# A helical minibinder against a Niabella HPt domain

Target, an HPt domain-containing protein from Niabella (possibly one domain of it): MLATMTEPVLHNAETPYNSLDYLKDLLGNDANAVNDILNEIKVQWQEDRLHLGQAVAATDLEEVKRLLHRIKSTFSPLGPGHVLYLGVVTNGESFLEKRGSLSGDQDYWQKFMEDTEQMVGALPKEAH

Starting binder: MSKSRREIFEYIEEIAEKRLRDILSSGDEEKEEKFRKMLESLRRFLEDFLEDDEEEKKKKKKK

The two are predicted to dock like this:
Amino acid sequence: MLATMTEPVLHNAETPYNSLDYLKDLLGNDANAVNDILNEIKVQWQEDRLHLGQAVAATDLEEVKRLLHRIKSTFSPLGPGHVLYLGVVTNGESFLEKRGSLSGDQDYWQKFMEDTEQMVGALPKEAH
Amino acid sequence: MSKSRREIFEYIEEIAEKRLRDILSSGDEEKEEKFRKMLESLRRFLEDFLEDDEEEKKKKKKK
Repeated sequence: MLATMTEPVLHNAETPYNSLDYLKDLLGNDANAVNDILNEIKVQWQEDRLHLGQAVAATDLEEVKRLLHRIKSTFSPLGPGHVLYLGVVTNGESFLEKRGSLSGDQDYWQKFMEDTEQMVGALPKEAH
Repeated sequence: MSKSRREIFEYIEEIAEKRLRDILSSGDEEKEEKFRKMLESLRRFLEDFLEDDEEEKKKKKKK
């Protein structure tokens, strides 16, 4: 009958993290499952990066919007507070919304892709 | 495990369902609610990837 009313839902999800704790918690610390998802994320990111670079070079605004949404989904298993996910939200989607176009931003998007690539390469590999 | 995207996602779903069953047997309602939200988010991710992949294969490859 008595429900245990403990601490409120976590409000500190805004704090960026680069750990795999969210994914590990979801998958019960199954290292094989964690590594399988990480490998899928890395593979999909390589395809997404290629397509994003092509869309930016072609000044295809609608395709860039679509690709940013896809890239956000690619990183979503890491959790909404993960630096990769937040980077797409803030430096990708929010930046593009404020700019309203791709004009003059080629170097910005090149840096965005390079920074994201560096963060993907820093993802730890879990064994055990 | 299998290398196909669908087979990997089915394996992930199986692991997540096992975790949910363990949480349900514990009787901890707060943990159950938190985990169900995390699982819903993962399932939307998996559905989006599977749907997009099928659409791209249906349409000619564009690179």

The site is mostly helical. The target's Tyr22, Leu26, Leu27, Ala33, Ile37 and Pro77 offer nonpolar surface, bordered by its Asp25, Asp30, Asp36 and Glu40. Farther along, the target turns polar, with Gln44, Glu47, His51, Arg66, Arg70 and Ser73.

All structures and effects here are computed, and none has been confirmed by experiment. Each mutant is built on the incumbent, the best binder so far, and compared with it.

## The nonpolar centre and its rim

The first mutant is I12V+F45A, and predicted binding moves sharply upward. The starting binder has no reliable placement on the target, whereas now Val12, on its first helix, rests against target Ile37, and Ala45, on its second, against target Pro77. Smaller side chains may let the helices settle, though neither mutation can be credited alone. This becomes the incumbent.

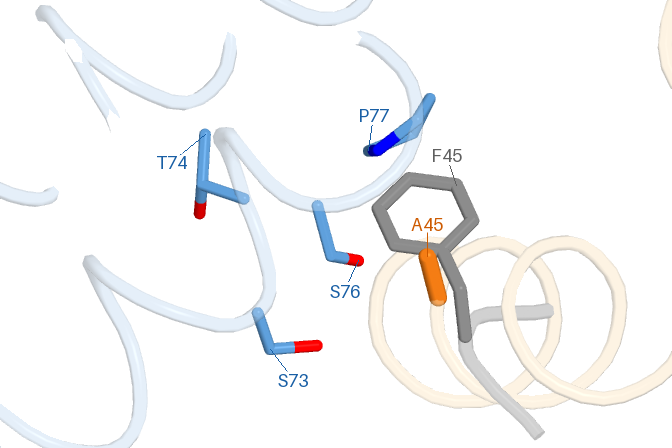
F45A beside target Ser73, Thr74, Ser76 and Pro77, with the old side chain gray, the new one orange and target residues blue. Dashes in these pictures mark polar contacts in a single prediction; some don't hold up in repeat predictions, and the text doesn't count them.

Compared with the incumbent, the binder carrying R19L+L42I+D48H shows a large loss of predicted affinity. In the incumbent, Arg19 hydrogen-bonds to the backbone of target Asp25, Leu42 lies against target Leu26 and Pro77, and Asp48 hydrogen-bonds to target Ser73. The mutant cannot be placed with confidence, so the damage cannot be traced to any one contact.

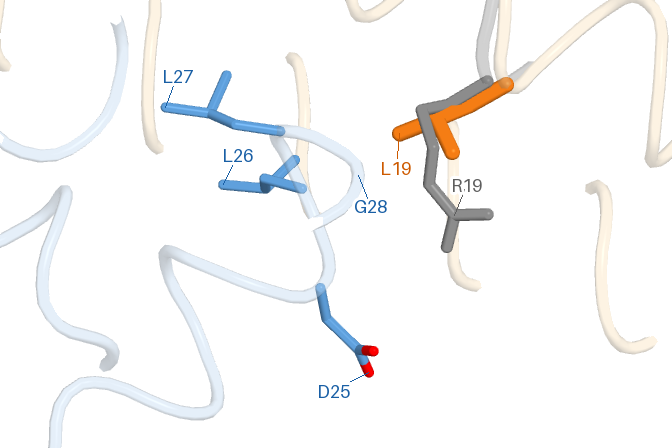
R19L, laid onto the earlier design's pose, near target Asp25, Leu26, Leu27 and Gly28.

## Along the second helix

If D52N is made, the binder is expected to bind better. Its Asp52 formed a salt bridge with target Arg70 and a hydrogen bond with target Gln44, but sat near target Asp48. Asn52 hydrogen-bonds to target Gln44 and Glu47, and binder Glu56 now reaches that glutamate too. Relief of charge repulsion probably outweighs the lost salt bridge. D52N is kept.

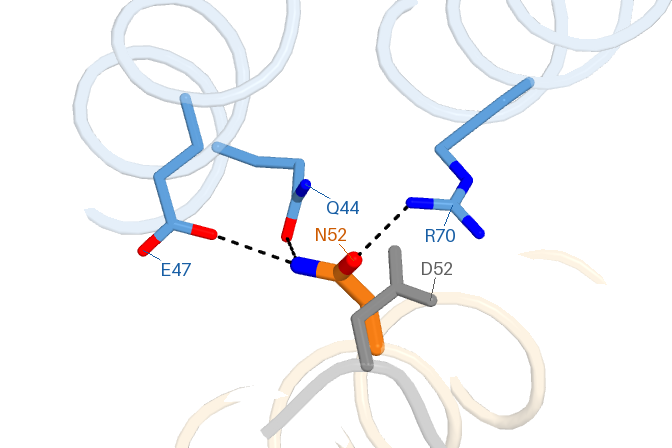
D52N with target Gln44, Glu47 and Arg70.

As for A45R, modelled binding suffers badly. Where Ala45 simply touched target Pro77, the arginine hydrogen-bonds to the target's Tyr22 and Ser76 backbone and reaches its Pro80 and Tyr85. The binder shifts, pulling its Arg5 off target Glu40 and its Phe9 off target Ile37. Apparently the original pose has no room for so long a side chain.

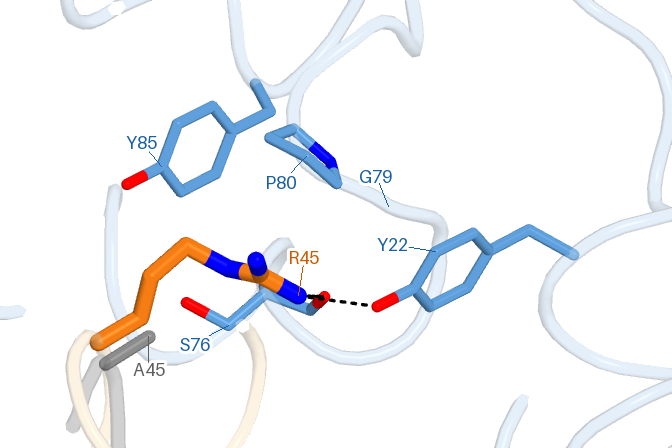
A45R, with the old binder laid onto the new pose, near target Tyr22, Ser76, Pro80 and Tyr85.

It would seem that F49M leaves predicted affinity higher. Methionine meets the same target residues as the ring did: Ile41, Gln44 and Thr74. The gains lie elsewhere, with binder Ile8 reaching target Glu40 and binder Val12 reaching target Leu27, so a flexible side chain may let the first helix seat better. Met49 joins the incumbent.

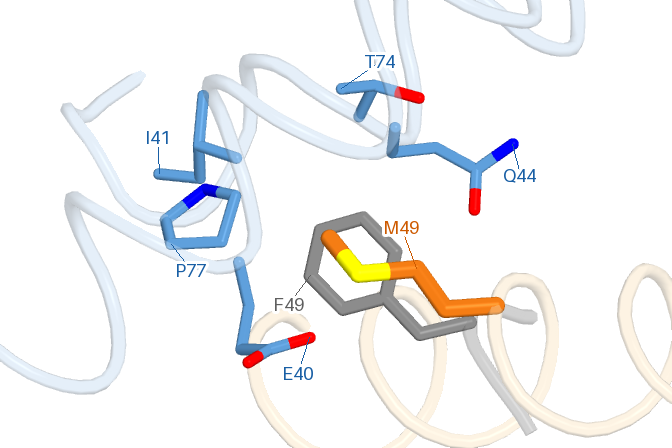
F49M among target Glu40, Ile41, Gln44, Thr74 and Pro77.

What E33K+A45F does, basically, is reduce computed binding. Binder position 33 makes no lasting contact with either side chain. Phe45 spreads beyond target Pro77 onto the target's Ile37, Glu40, Ile41 and Thr74, while binder Phe9 loses target Ile37 and Glu40. The two rings may be competing for one patch.

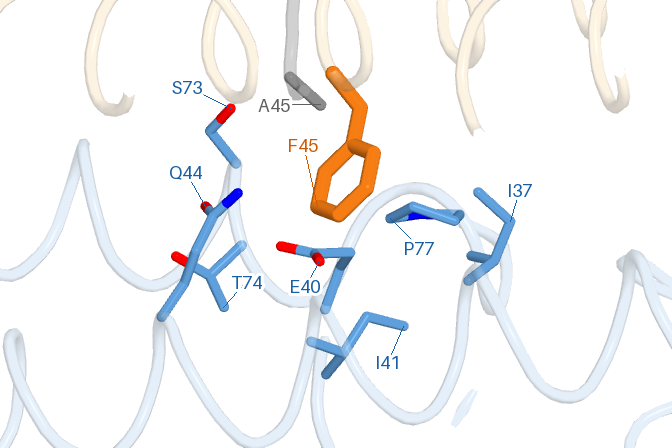
A45F with target Ile37, Glu40, Ile41, Gln44, Thr74 and Pro77.

## The two ends and the patch between them

For R19Q, predicted binding moves in neither direction. Glutamine gives up the hydrogen bond to the backbone of target Asp25 but still lies against target Leu27 and Gly28, suggesting that the bond is worth little. The incumbent keeps Arg19.

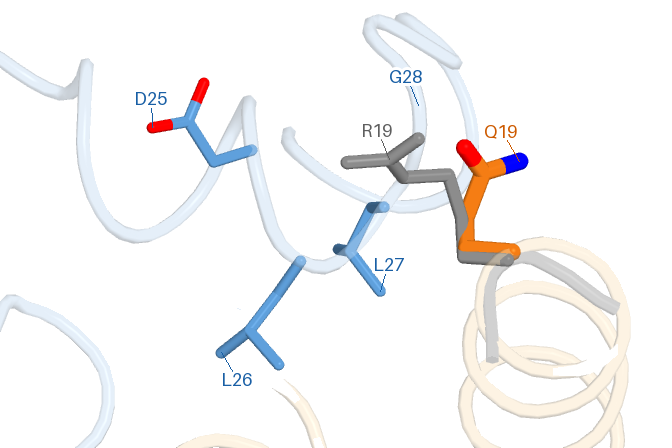
R19Q beside target Asp25, Leu26, Leu27 and Gly28.

Against the incumbent, the binder carrying A45F alone shows a large drop in predicted affinity. The ring again takes target Ile37 and Glu40 from binder Phe9, and binder Arg5 loses its hydrogen bond to target Gln44. Phenylalanine touches more of the target than alanine does, but seemingly at the first helix's expense.

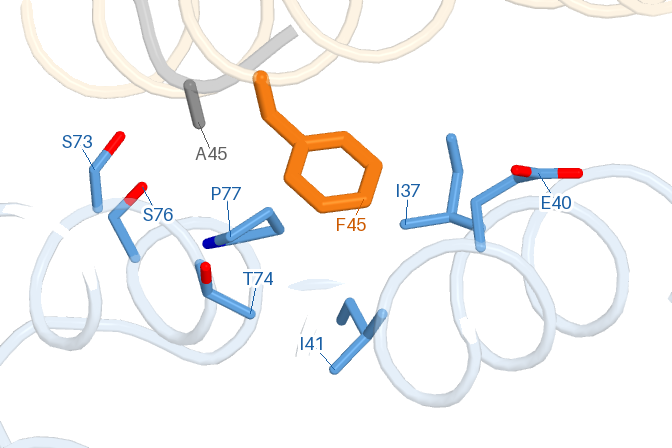
A45F against target Ile37, Glu40, Ile41, Thr74 and Pro77.

If E56Q is made, the binder is predicted to bind about equally well. Gln56 stays against target Glu47 without the like charge, but binder Asp53 now approaches that same glutamate. One repulsion may simply replace another, and Glu56 stays.

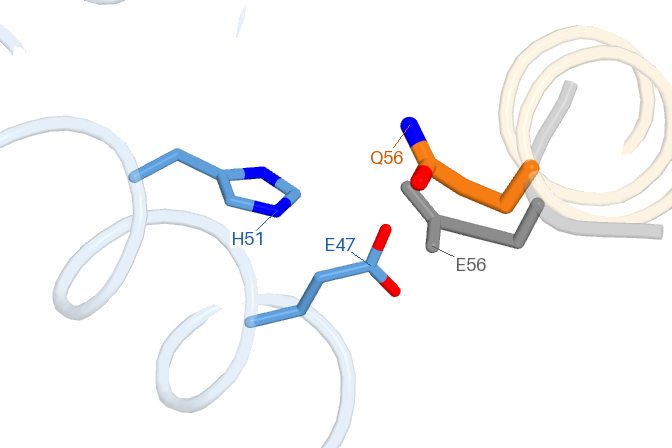
E56Q with target Glu47 and His51.

## The nonpolar faces of both helices

With M38A+L42F, modelled binding suffers heavily. Binder Met38 and Leu42 both covered target Leu26, and neither replacement does, although Ala38 retains target Tyr22 and Phe42 retains target Pro77. Binder Met49 also leaves target Thr74. Uncovering the target's leucine is a plausible cause, but the mutations cannot be separated.

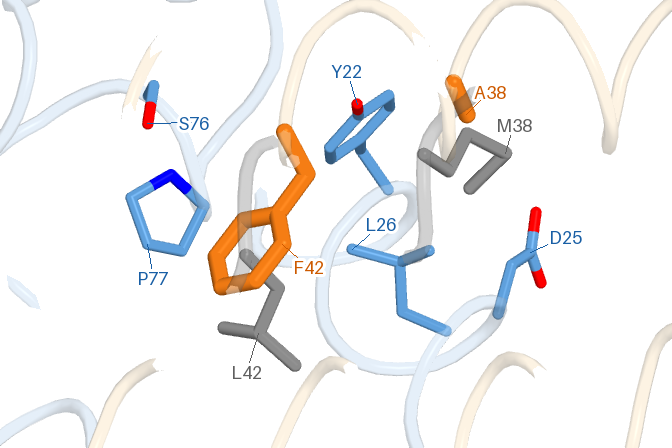
M38A+L42F near target Tyr22, Asp25, Leu26, Ser76 and Pro77.

F9I appears to leave predicted affinity lower. Binder Phe9 lay across target Ile37 and Glu40, whereas isoleucine holds no steady contact, probably for lack of reach. A new salt bridge from binder Lys3 to target Asp36 does not make up the difference.

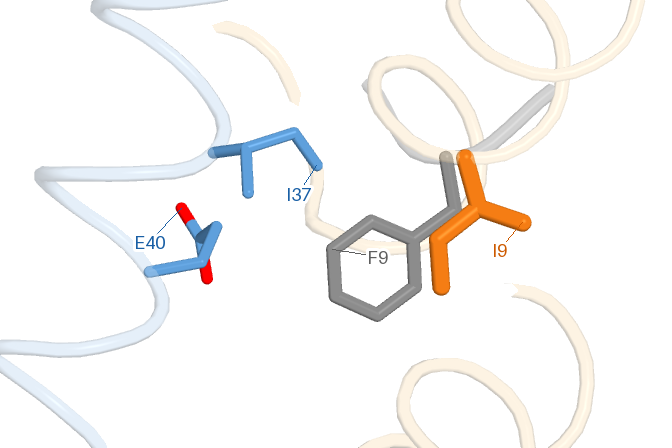
F9I with target Ile37 and Glu40.

In essence, V12M+F35R+M49N cuts computed binding severely. Val12 fitted against the target's Leu27, Ala33 and Ile37, while Met12 meets its Ile37 and Pro77. Binder position 35 trades packing on target Leu26 for a salt bridge with target Asp25, and position 49 trades its packing for a backbone hydrogen bond to target Arg70. The pose shifts, and binder Phe9 leaves target Ile37. Added bulk and lost nonpolar contact could both contribute.

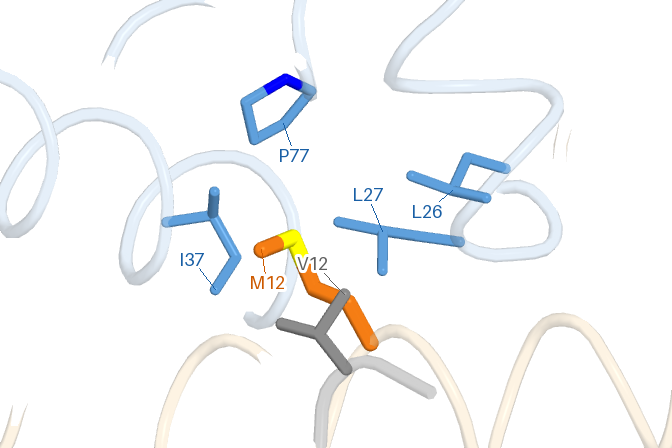
V12M, with the old binder laid onto the new pose, near target Leu26, Leu27, Ile37 and Pro77.

## The periphery

For I15V+N52A+K59R, the direction of predicted binding is upward. Val15 keeps the target's Leu27 and Asp30 and adds its Ala33. Ala52 gives up a hydrogen bond to target Glu47 but stays against target Arg70. Where Lys59 only grazed target His51, Arg59 lies against it and hydrogen-bonds to it, despite the nearby positive charge of target Arg66, which gains a salt bridge with binder Glu55. Firmer contact at the edges may explain the gain, though no mutation is isolated. All three are carried forward.

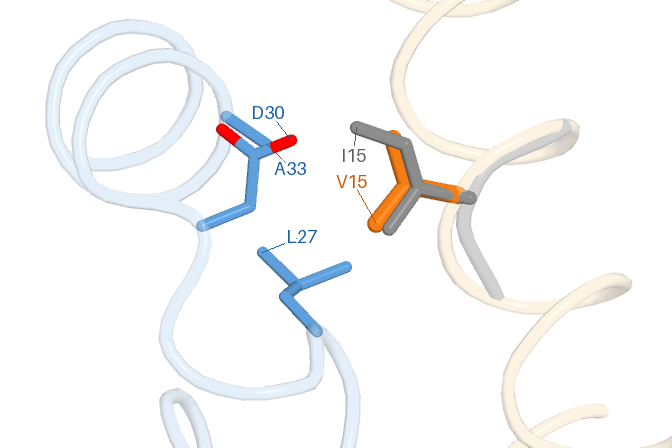
I15V beside target Leu27, Asp30 and Ala33.

Relative to this new incumbent, the binder carrying E17V shows no real change in predicted affinity. Neither side chain engages the target steadily, and binder Val12 merely exchanges target Ile37 for target Leu27. Glu17 is retained.

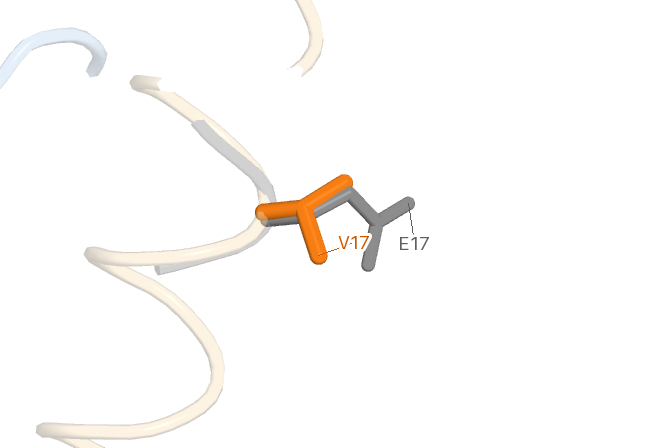
E17V, with no target residue close enough to be drawn.

## Around target Ile37 and the Gly28 loop

If Y11R+F35A+A45F is made, the binder is expected to bind worse. Tyr11 hydrogen-bonded to target Asp30 and touched target Ala33, and Phe35 covered target Leu26. Neither replacement holds a contact. Phe45 adds the target's Ile37, Ile41 and Thr74, while binder Leu42 loses target Pro77. Any of the three mutations could be responsible.

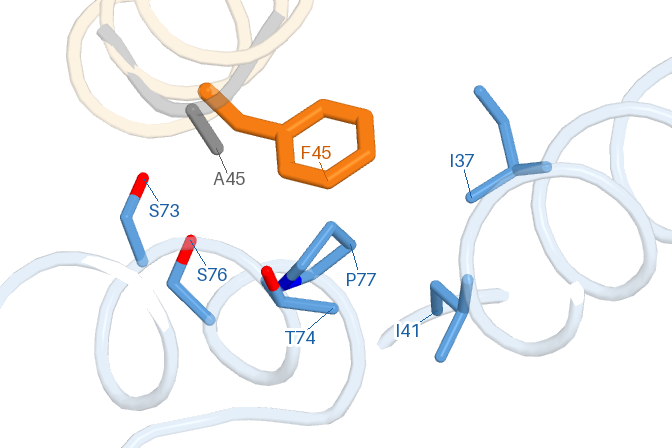
A45F among target Ile37, Ile41, Thr74 and Pro77.

On the matter of F9L+R19Q+A45F, modelled binding is essentially unaffected. Leu9 only brushes target Ile37, which Phe45 now covers, and Gln19 rests on target Leu27 and Gly28 in place of the arginine's hydrogen bond. This fits the idea of competing rings: with Phe9 gone, Phe45 may have room to stand in for it. The incumbent is unchanged.

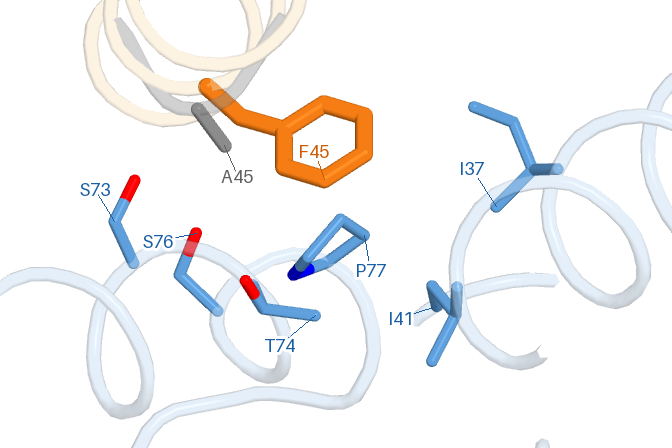
A45F near target Ile37, Ile41, Ser73, Thr74 and Pro77.

A45F by itself, on the present incumbent, would seem to leave predicted affinity far lower. The ring extends from target Pro77 across the target's Ile37, Glu40, Ile41 and Thr74. Binder Phe9 again loses target Ile37, and binder Asp48 and Ala52 lose their packing on target Ser73 and Arg70, respectively. Crowding remains the likeliest explanation.

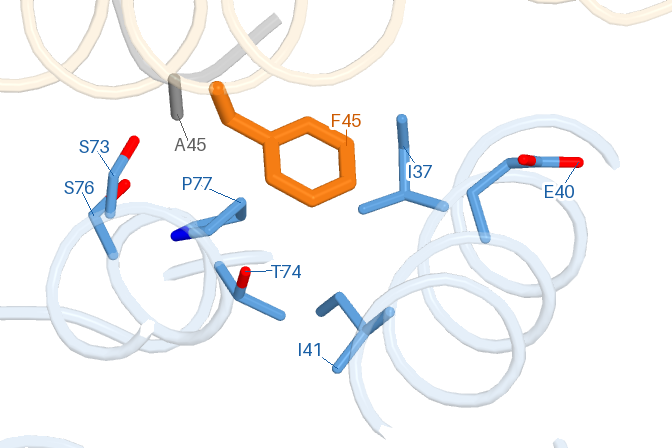
A45F with target Ile37, Glu40, Ile41, Ser73, Thr74 and Pro77.

What F9H does is reduce computed binding steeply. Histidine abandons target Ile37 and Glu40 to hydrogen-bond with target Ser73 and Ser76 in a shifted pose. Binder Arg5 loses its salt bridge to target Glu40, and binder Tyr11 its bond to target Asp30. A polar ring seems a poor substitute over the isoleucine.

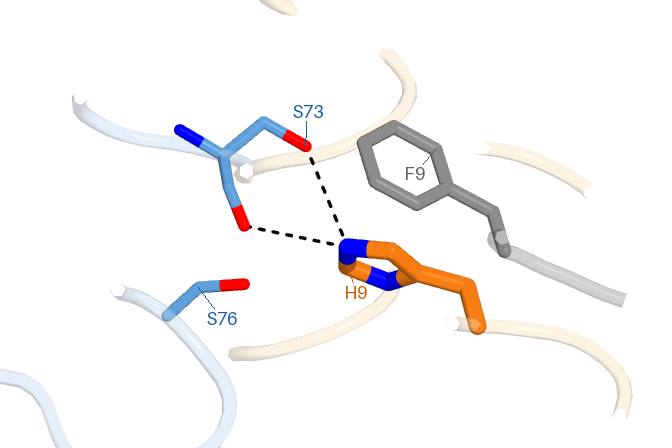
F9H, with the old binder laid onto the new pose, beside target Ser73 and Ser76.

For E14K+R19Q, predicted binding stays about level. Binder position 14 has no lasting contact with either charge, and Gln19 exchanges the bond to the backbone of target Asp25 for contact with target Leu27 and Gly28. Neither mutation is kept.

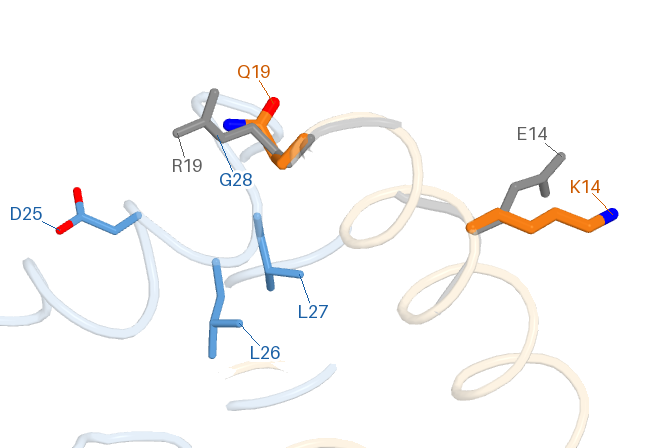
E14K+R19Q with target Asp25, Leu26, Leu27 and Gly28.

## The whole interface

The best design carries I12V+I15V+F45A+F49M+D52A+K59R. It has a confidently modelled interface and is predicted to bind far better than the start.

Final binder: MSKSRREIFEYVEEVAEKRLRDILSSGDEEKEEKFRKMLESLRRALEDMLEADEEEKKRKKKK

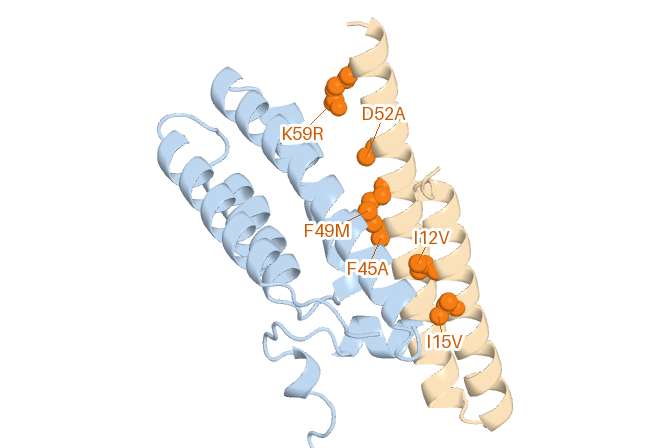
The final complex, with the target pale blue, the binder pale orange and side chains that differ from the start as orange spheres.

The predictions favor two helices sharing the target's nonpolar surface without crowding each other. On the first, that means Phe9 over target Ile37 and compact nonpolar residues at 12 and 15 near target Ala33. On the second, it means a small Ala45 against target Pro77, a flexible Met49 by target Gln44, and Phe35, Met38 and Leu42 around target Leu26. The evidence for positions 12, 15, 35, 38 and 42 comes only from combined mutations.

Around this core, the favored design pairs binder Arg5 with target Glu40, Tyr11 with target Asp30, Asp48 with target Ser73, Glu55 with target Arg66 and Arg70, and Arg59 with target His51. Binder position 52 does better uncharged, while 14, 17, 19 and 56 tolerate the changes tried.

The predictions disfavor a bulky residue at 45 alongside Phe9, isoleucine or histidine at 9, and combinations that strip cover from target Leu26. In these models, new hydrogen bonds and salt bridges do not repay the loss of central packing.